# Shaping a minibinder against a VOC domain protein

The target is a VOC domain-containing protein from Alphaproteobacteria, possibly just one domain of it. Every structure and binding effect here is computed, and nothing has been measured.

Target sequence: MFKWIDHIVVRVKDIEEGLRDYEGKMGLKRREDPKDMPEIGMKRAILPLGDDGRFIEICEPLGEGAIGSALAKHGEGLHLVALGVDDLQAAKTEMESNGARLIEAGSMVFVHPKDGHGVMYQLVERK

Starting binder: MKKRTLKEAQEHLKRIPEKVTEFIAYNAQSLFDASGEEAKRAIESILRRARERYDLSEEQMDVIRDFLENVAAEFE

This is the structural model for those sequences.
Amino acid sequence: MFKWIDHIVVRVKDIEEGLRDYEGKMGLKRREDPKDMPEIGMKRAILPLGDDGRFIEICEPLGEGAIGSALAKHGEGLHLVALGVDDLQAAKTEMESNGARLIEAGSMVFVHPKDGHGVMYQLVERK
Amino acid sequence: MKKRTLKEAQEHLKRIPEKVTEFIAYNAQSLFDASGEEAKRAIESILRRARERYDLSEEQMDVIRDFLENVAAEFE
Repeated sequence: MFKWIDHIVVRVKDIEEGLRDYEGKMGLKRREDPKDMPEIGMKRAILPLGDDGRFIEICEPLGEGAIGSALAKHGEGLHLVALGVDDLQAAKTEMESNGARLIEAGSMVFVHPKDGHGVMYQLVERK
Repeated sequence: MKKRTLKEAQEHLKRIPEKVTEFIAYNAQSLFDASGEEAKRAIESILRRARERYDLSEEQMDVIRDFLENVAAEFE
């Protein structure tokens, strides 16, 4: 079973400044203009890498939420790494059999940060 | 107030509409590095916003609270 890096999420203080740097200095191109997602507390922009569905997601806080809390505590930086799997249930079963601690809320599955050595990993299924 | 384990709460969350569990999953990320009073305040904020935004029964709210409290306990 293959796992890949599907995307990363980066916290930024100012999404327009982030876009200027990611596009102008790193040579990426936004998929679309930033979207406000107040229900989950952020503005979000997606910067695809190649044509395989991989991307960098940059997020600025918008109201209460996890992005704002993490930005206040840790500043700008890596928020999470999303790992791609072909079969989410099989990956969960294998990881749990190896002693991994998983946190599941609906369709979203996270690896406990203690098992990720301080990195938050999310598992995502792609077909 | 009954206390479900993390696994029990996660199983019960499957019966809650996906829109609500998505909101909970995103916001629960704030608990991954919170402790003590910070975690308690974060849980209260999440529960308040869930109640304000969605028509949730008291049983559904209890499931969500149990989930959030278990998540917070994992990082104590």

The binder has 76 residues and four helices. Helix 2 lies across the target, with Tyr26 against target Ile40 and Met108, and Phe32 against target Ile103, Phe110, Pro113 and Met120. Helices 1 and 4 meet the target strand spanning Ile103 to Ala105, while helix 3 offers two arginines to target Glu64.

Each round mutates the binder and compares it with the parent, the best design so far.

## Helix 4 and the charged contacts

Problem: What happens with leucine in place of both Lys19 and Phe75?

Solution: The pair is predicted to be tolerated, with no gain, so the parent stays. Position 19 has no steady contact either way. On helix 4, Leu75 keeps the ring's packing against target Ile103, His112 and Pro113, suggesting that a smaller hydrophobe can serve here.

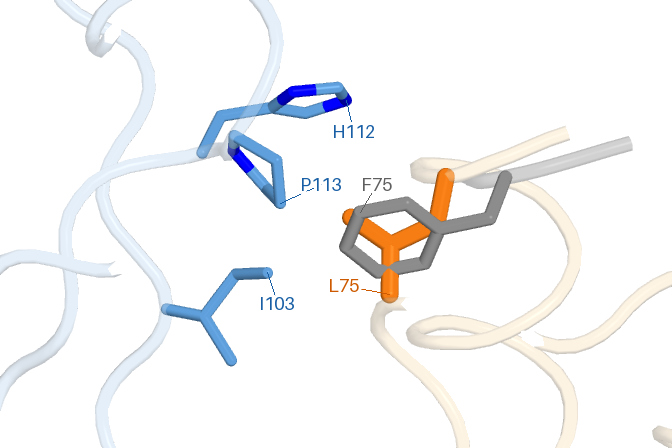
Leucine in place of Phe75 near target Ile103, His112 and Pro113, with the old side chain gray, the new one orange and target residues blue. These views use one predicted model apiece and draw its polar contacts as dashes; the discussion ignores those that don't recur across predictions.

Problem: How about aspartate in place of Glu18 and tyrosine in place of Arg49?

Solution: This is predicted to be severely damaging. Glu18 only grazed the target, but Arg49 formed a salt bridge with target Glu64 and hydrogen-bonded to its backbone. Tyrosine still packs and hydrogen-bonds there, so the missing charge is a likely cause.

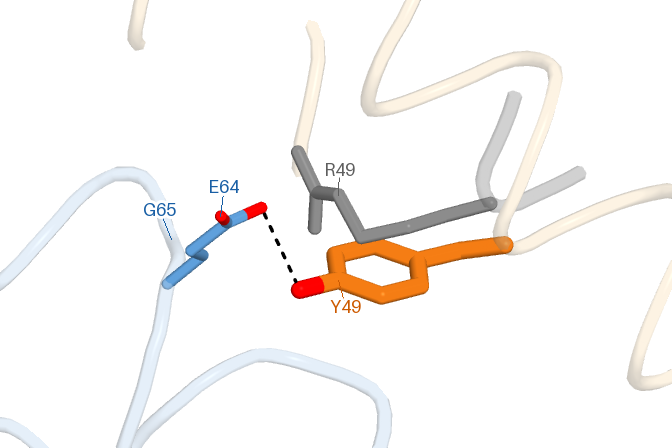
Tyrosine in place of Arg49, with target Glu64 and Gly65.

Problem: What comes of leucine in place of Asp33 and lysine in place of Arg48?

Solution: The combination is predicted to be damaging. Leu33 packs against target Ala70 and His74 but gives up aspartate's salt bridge to Lys73. Lys48, though still positive, loses the bridge to target Glu64. Either loss could matter.

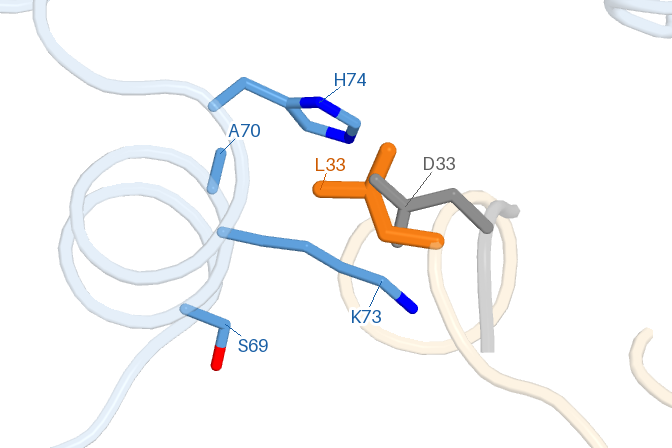
Leucine in place of Asp33, with target Ser69, Ala70, Lys73 and His74.

Problem: What about tryptophan in place of Leu6 and threonine in place of Ser45?

Solution: Heavy damage is predicted. Trp6 reaches target Ile103, which binder Val71 no longer contacts. Thr45 loses serine's hydrogen bond to target Glu64, and binder Arg49 loses its salt bridge there too. The added packing apparently cannot compensate.

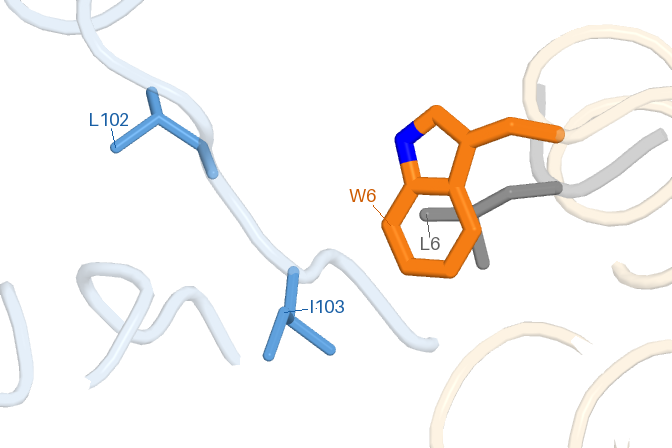
Tryptophan in place of Leu6, with target Leu102 and Ile103.

## Helix 2 and its neighbors

Problem: How does the binder fare with lysine in place of Glu18 and threonine in place of Ser30?

Solution: These mutations are predicted to be tolerated, and the parent is unchanged. Position 18 only skims target Ser107 with either charge. Thr30 trades serine's packing on target Ala66 for glancing contacts nearby.

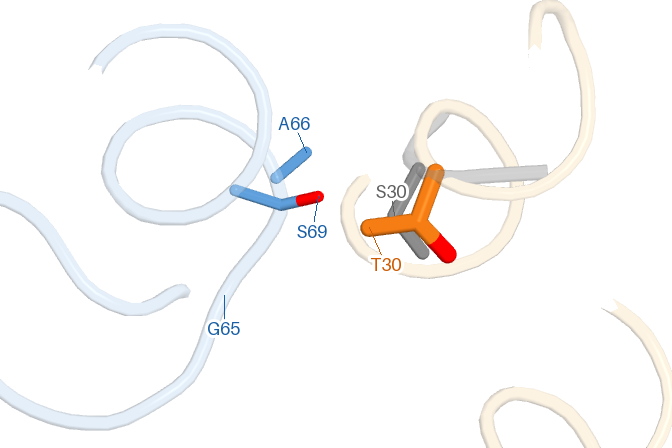
Threonine in place of Ser30, with target Gly65, Ala66 and Ser69.

Problem: What follows from lysine in place of both Gln10 and Asp33?

Solution: The result is predicted to be very damaging, and the binder cannot be placed reliably. Gln10 had hydrogen-bonded to the backbone of target Glu104, and Asp33 had paired with target Lys73. Repulsion between Lys33 and that lysine is plausible, but no trustworthy structure confirms it.

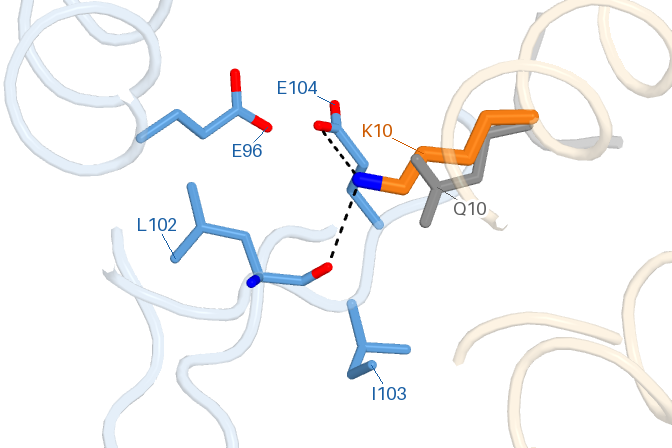
Lysine in place of Gln10, with target Glu96, Leu102, Ile103 and Glu104.

Problem: What is the effect of tyrosine in place of Phe23 and methionine in place of Arg49?

Solution: It is predicted to be damaging. Either ring rests on target Glu39. Met49 still packs against target Glu64 but cannot supply arginine's salt bridge or hydrogen bond, and binder Ser45 loses its bond as well. Length alone seems insufficient here.

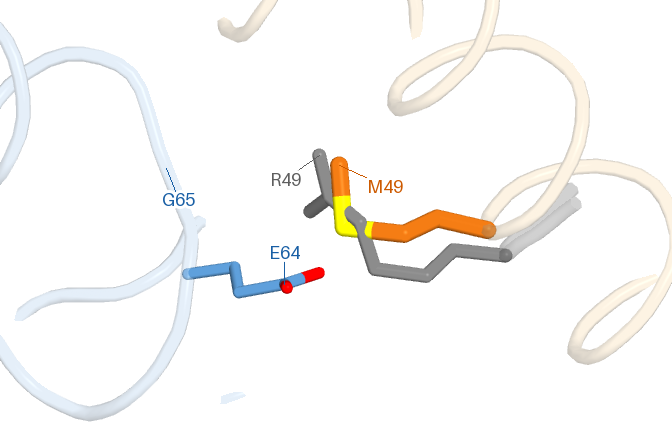
Methionine in place of Arg49, with target Glu64 and Gly65.

Problem: What if we put leucine in place of Phe32 and valine in place of Arg49?

Solution: Together they are predicted to be strongly damaging. Leu32 keeps target Ile103 and Pro113 but misses Phe110 and Met120, probably underfilling this hydrophobic patch. Val49 loses target Glu64, so the blame cannot be divided.

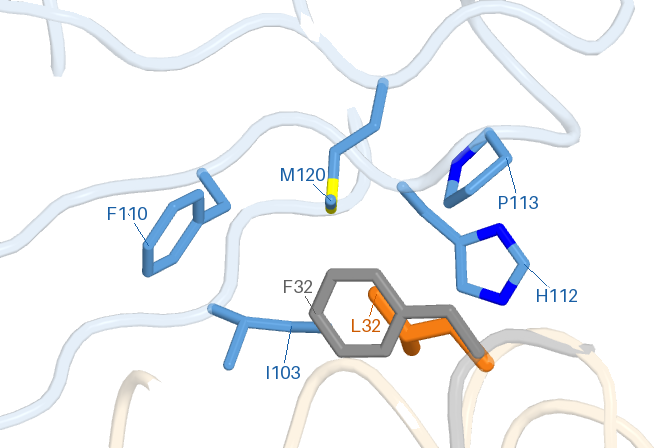
Leucine in place of Phe32, with target Ile103, Phe110, His112, Pro113 and Met120.

## The Ile103 strand and the rim of the hydrophobic patch

Problem: What happens with histidine in place of Gln10 and asparagine in place of Leu13?

Solution: The prediction is severe damage. Helix 1 gives up its contacts with target Glu104 and Ala105, and neither polar replacement finds a steady partner. Binder Gln29 and Phe32 also lose some packing, hinting at a wider shift.

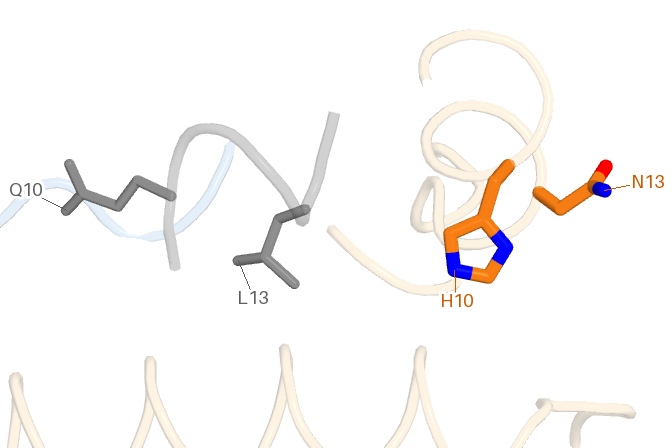
Histidine in place of Gln10 and asparagine in place of Leu13, with the old binder laid onto the new pose.

Problem: How about methionine in place of Gln10 and tyrosine in place of Asp33?

Solution: This pair is predicted to be advantageous and becomes the parent. Met10 trades a hydrogen bond for packing on target Ile103, alongside Glu104. Tyr33 surrenders the salt bridge to target Lys73, keeps its backbone hydrogen bond there, and packs against His74, Pro113 and Met120. Broader nonpolar burial may outweigh the polar losses.

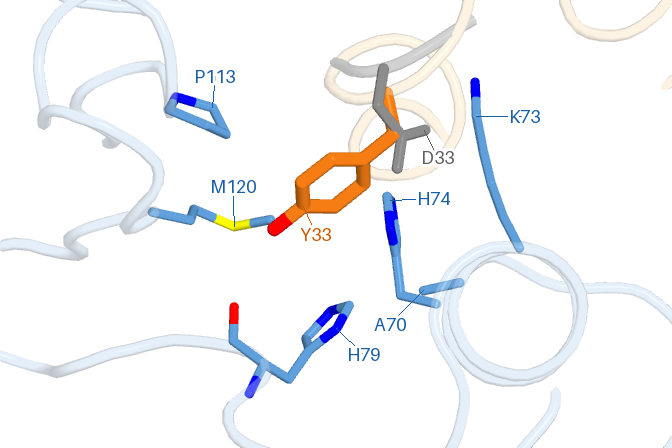
Tyrosine in place of Asp33, with target Lys73, His74, Pro113 and Met120.

Problem: What comes of arginine in place of Tyr26 and glutamine in place of Glu74?

Solution: They are predicted to be highly damaging. Arg26 still meets target Ile40 and Met108, but brings a charge to greasy surroundings. In this parent, Glu74 forms a salt bridge with target Arg101, whereas neutral Gln74 contacts His112 instead.

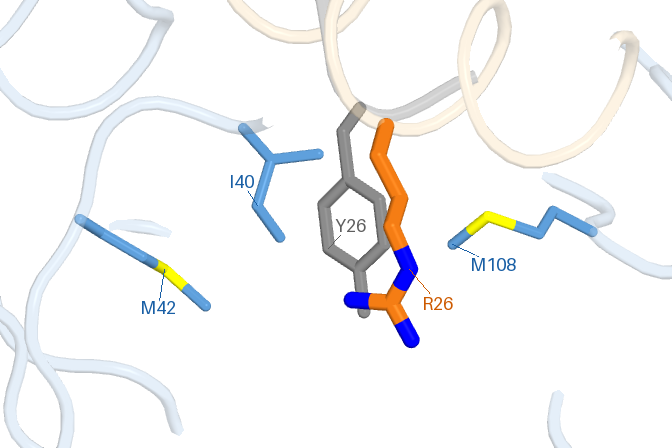
Arginine in place of Tyr26, with target Ile40, Met42 and Met108.

Problem: And tryptophan in place of Tyr26, with aspartate in place of Glu74?

Solution: Damage is predicted for this pair. Trp26 keeps tyrosine's packing and adds target Met42. Asp74 retains the charge but loses target Arg101, perhaps because it is too short to reach.

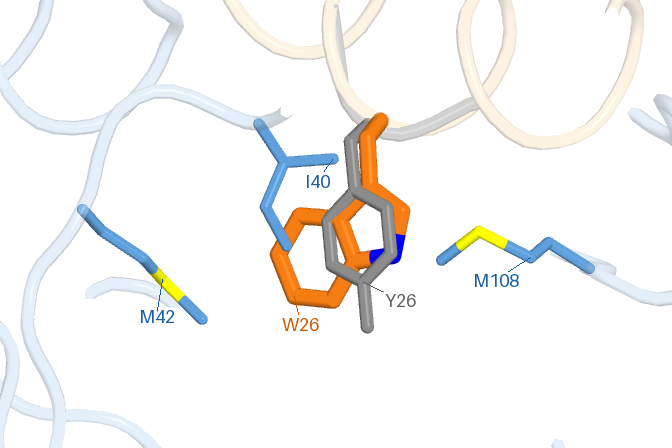
Tryptophan in place of Tyr26, with target Ile40, Met42 and Met108.

## Around target Glu39, Ala66 and Lys73

Problem: What about methionine in place of Ser30 and phenylalanine in place of Arg53?

Solution: The mutations are predicted to be advantageous, and both carry forward. Met30 extends serine's contact with target Ala66 to Gly65, whose exposed backbone may suit a flexible nonpolar chain. Phe53 packs on target Glu39 as arginine did, so the contacts say little about its share.

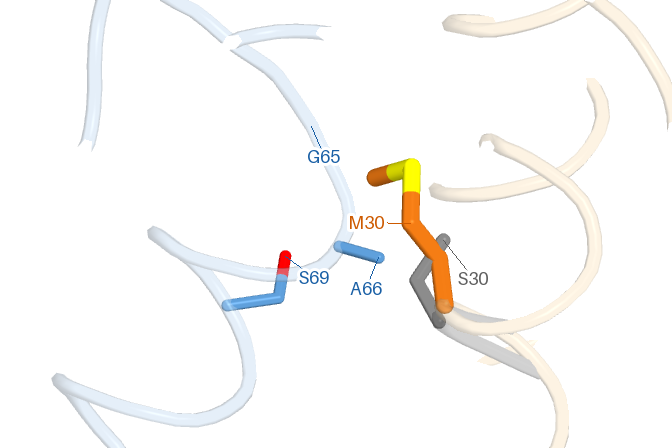
Methionine in place of Ser30, with target Gly65, Ala66 and Ser69.

Problem: How does the design fare with leucine in place of both Phe23 and Arg49?

Solution: It is predicted to suffer heavy damage. Leu23 still meets target Glu39, but Leu49 merely brushes Glu64, forming neither of arginine's polar bonds. Every uncharged replacement at 49 has accompanied a setback, though always beside another mutation.

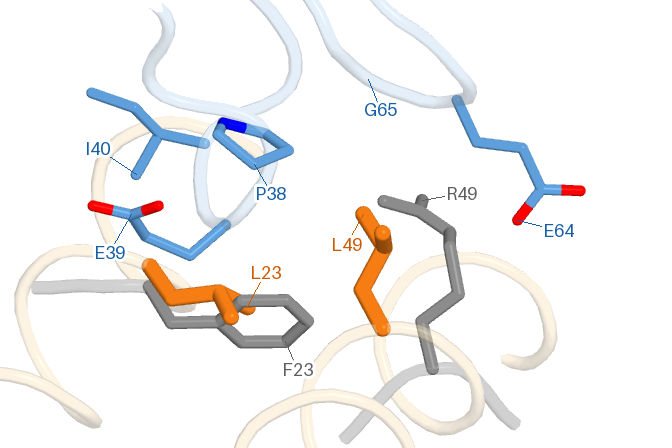
Leucine in place of Arg49 and Phe23, with target Pro38, Glu39, Ile40, Glu64 and Gly65.

Problem: What happens with isoleucine in place of Tyr33 and leucine in place of Phe75?

Solution: This is predicted to be damaging. Ile33 lies against target Ser69, Ala70 and Lys73, leaving Pro113 and Met120. Leu75 keeps target Ile103 and His112 but loses Arg101 and Lys114. Leu75 was tolerated in the starting design, making position 33 the likelier cause.

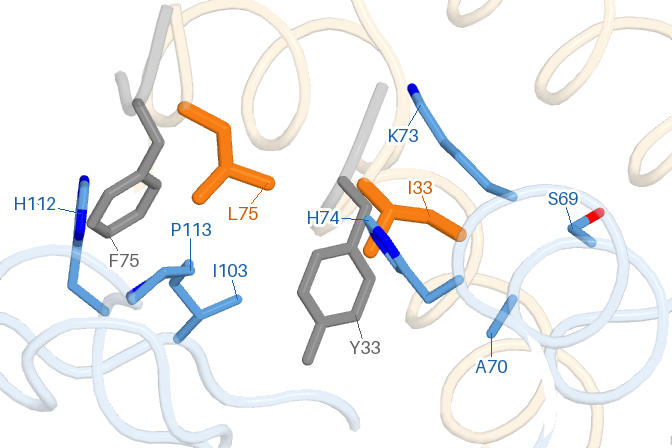
Isoleucine in place of Tyr33 and leucine in place of Phe75, with target Ala70, Lys73, Ile103 and Pro113.

## The helix 2 face and its surroundings

Problem: What follows from glycine in place of both Ala25 and Asn70?

Solution: The pair is predicted to be advantageous and forms the new parent. Ala25 packed against target Ala105 and Met108, which glycine only grazes, while binder Thr21 and Glu22 gain packing on target Gly106 and Met108. Helix 2 may settle closer, but the contacts leave the gain uncertain: position 70 has no steady partner, and binder Lys7 loses its salt bridge to target Glu96.

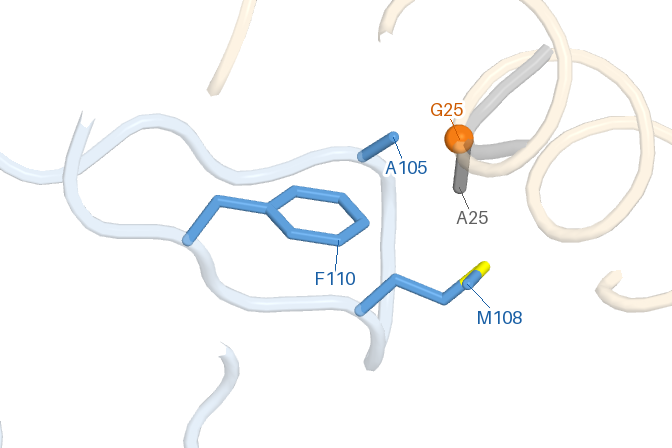
Glycine in place of Ala25, with target Ala105, Met108 and Phe110.

Problem: How about glutamine in place of Tyr33 and histidine in place of Phe53?

Solution: The outcome is predicted to be damaging. His53 still rests on target Glu39. Gln33 keeps the backbone bond to target Lys73 but loses Pro113 and Met120, again suggesting that the tyrosine ring's reach matters.

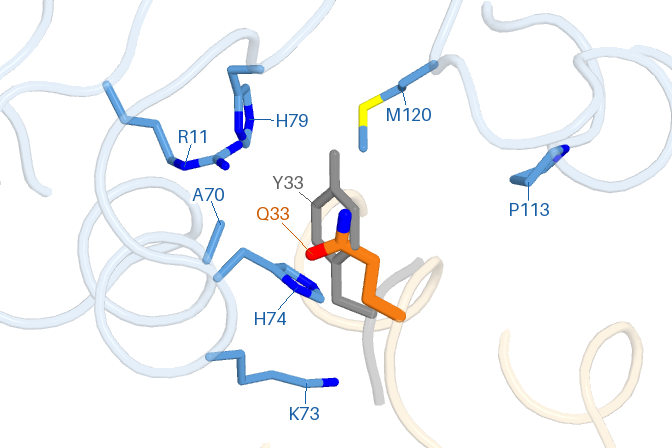
Glutamine in place of Tyr33, with target Lys73, Pro113 and Met120.

Problem: What if we restore glutamine in place of Met10 and aspartate in place of Tyr33?

Solution: Reverting is predicted to be damaging. The original polar bonds to target Glu104, Lys73 and His74 return, but these positions stop packing on Ile103, Pro113 and Met120. This supports the methionine and tyrosine as a pair without separating them.

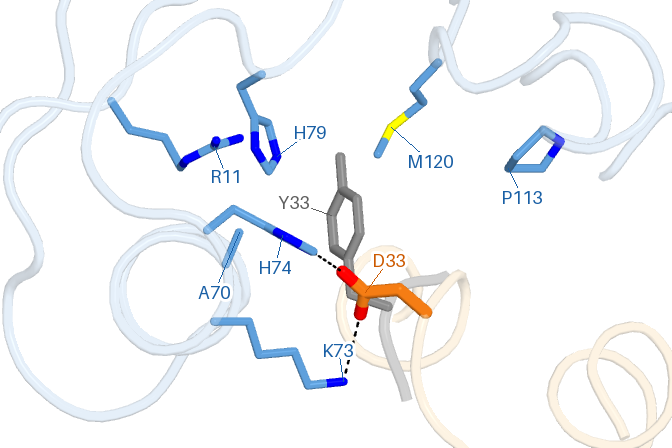
Aspartate in place of Tyr33, with target Lys73, His74, Pro113 and Met120.

Problem: What comes of isoleucine in place of Gly25 and arginine in place of Phe53?

Solution: Severe damage is predicted. Arg53 keeps the contact with target Glu39. Ile25 packs against target Ile103 through Ala105, Met108 and Phe110, yet binder Gln29 loses its hydrogen bond to target His79 and Thr21 leaves Gly106. The branched side chain may wedge helix 2 out of position.

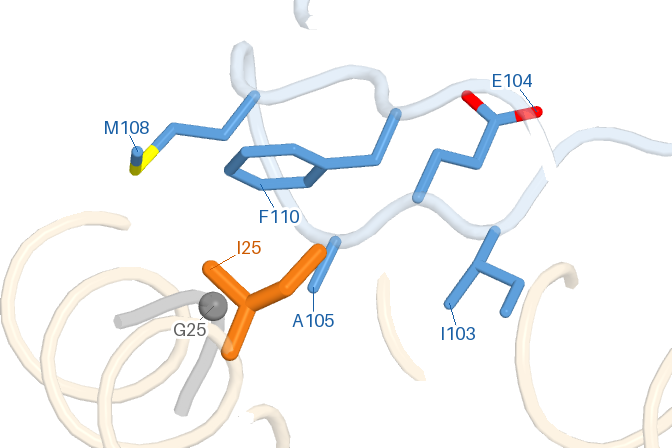
Isoleucine in place of Gly25, with target Ile103, Glu104, Ala105, Met108 and Phe110.

## What this target wants

The best design carries Met10, Gly25, Met30, Tyr33, Phe53 and Gly70. It is predicted to be a large improvement on the start, with a confidently modelled interface.

Final binder: MKKRTLKEAMEHLKRIPEKVTEFIGYNAQMLFYASGEEAKRAIESILRRAREFYDLSEEQMDVIRDFLEGVAAEFE

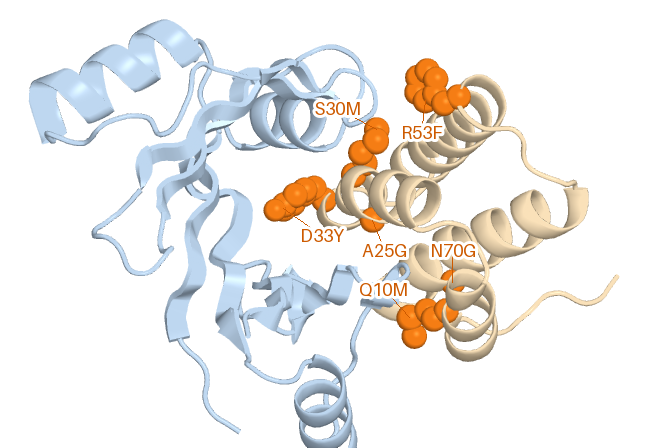
The whole final complex, with the target pale blue, the binder pale orange and side chains that differ from the start as orange spheres.

Mutations came in pairs, so individual preferences remain inferences. The predictions favor an aromatic center on helix 2: Phe32 in the target's Ile103, Phe110 and Met120 patch, Tyr33 reaching target Pro113 and Met120, and Tyr26 against target Ile40 and Met108. Around it they favor nonpolar side chains at binder positions 10, 13, 30, 53 and 75, and very little bulk at 25.

They also favor long charged residues at the edges, with binder Arg48 and Arg49 facing target Glu64, supported by Ser45, and binder Glu74 facing target Arg101. They weigh against removing those salt bridges, putting positive charge at 26 or 33, shrinking Phe32 or Tyr33, and crowding position 25.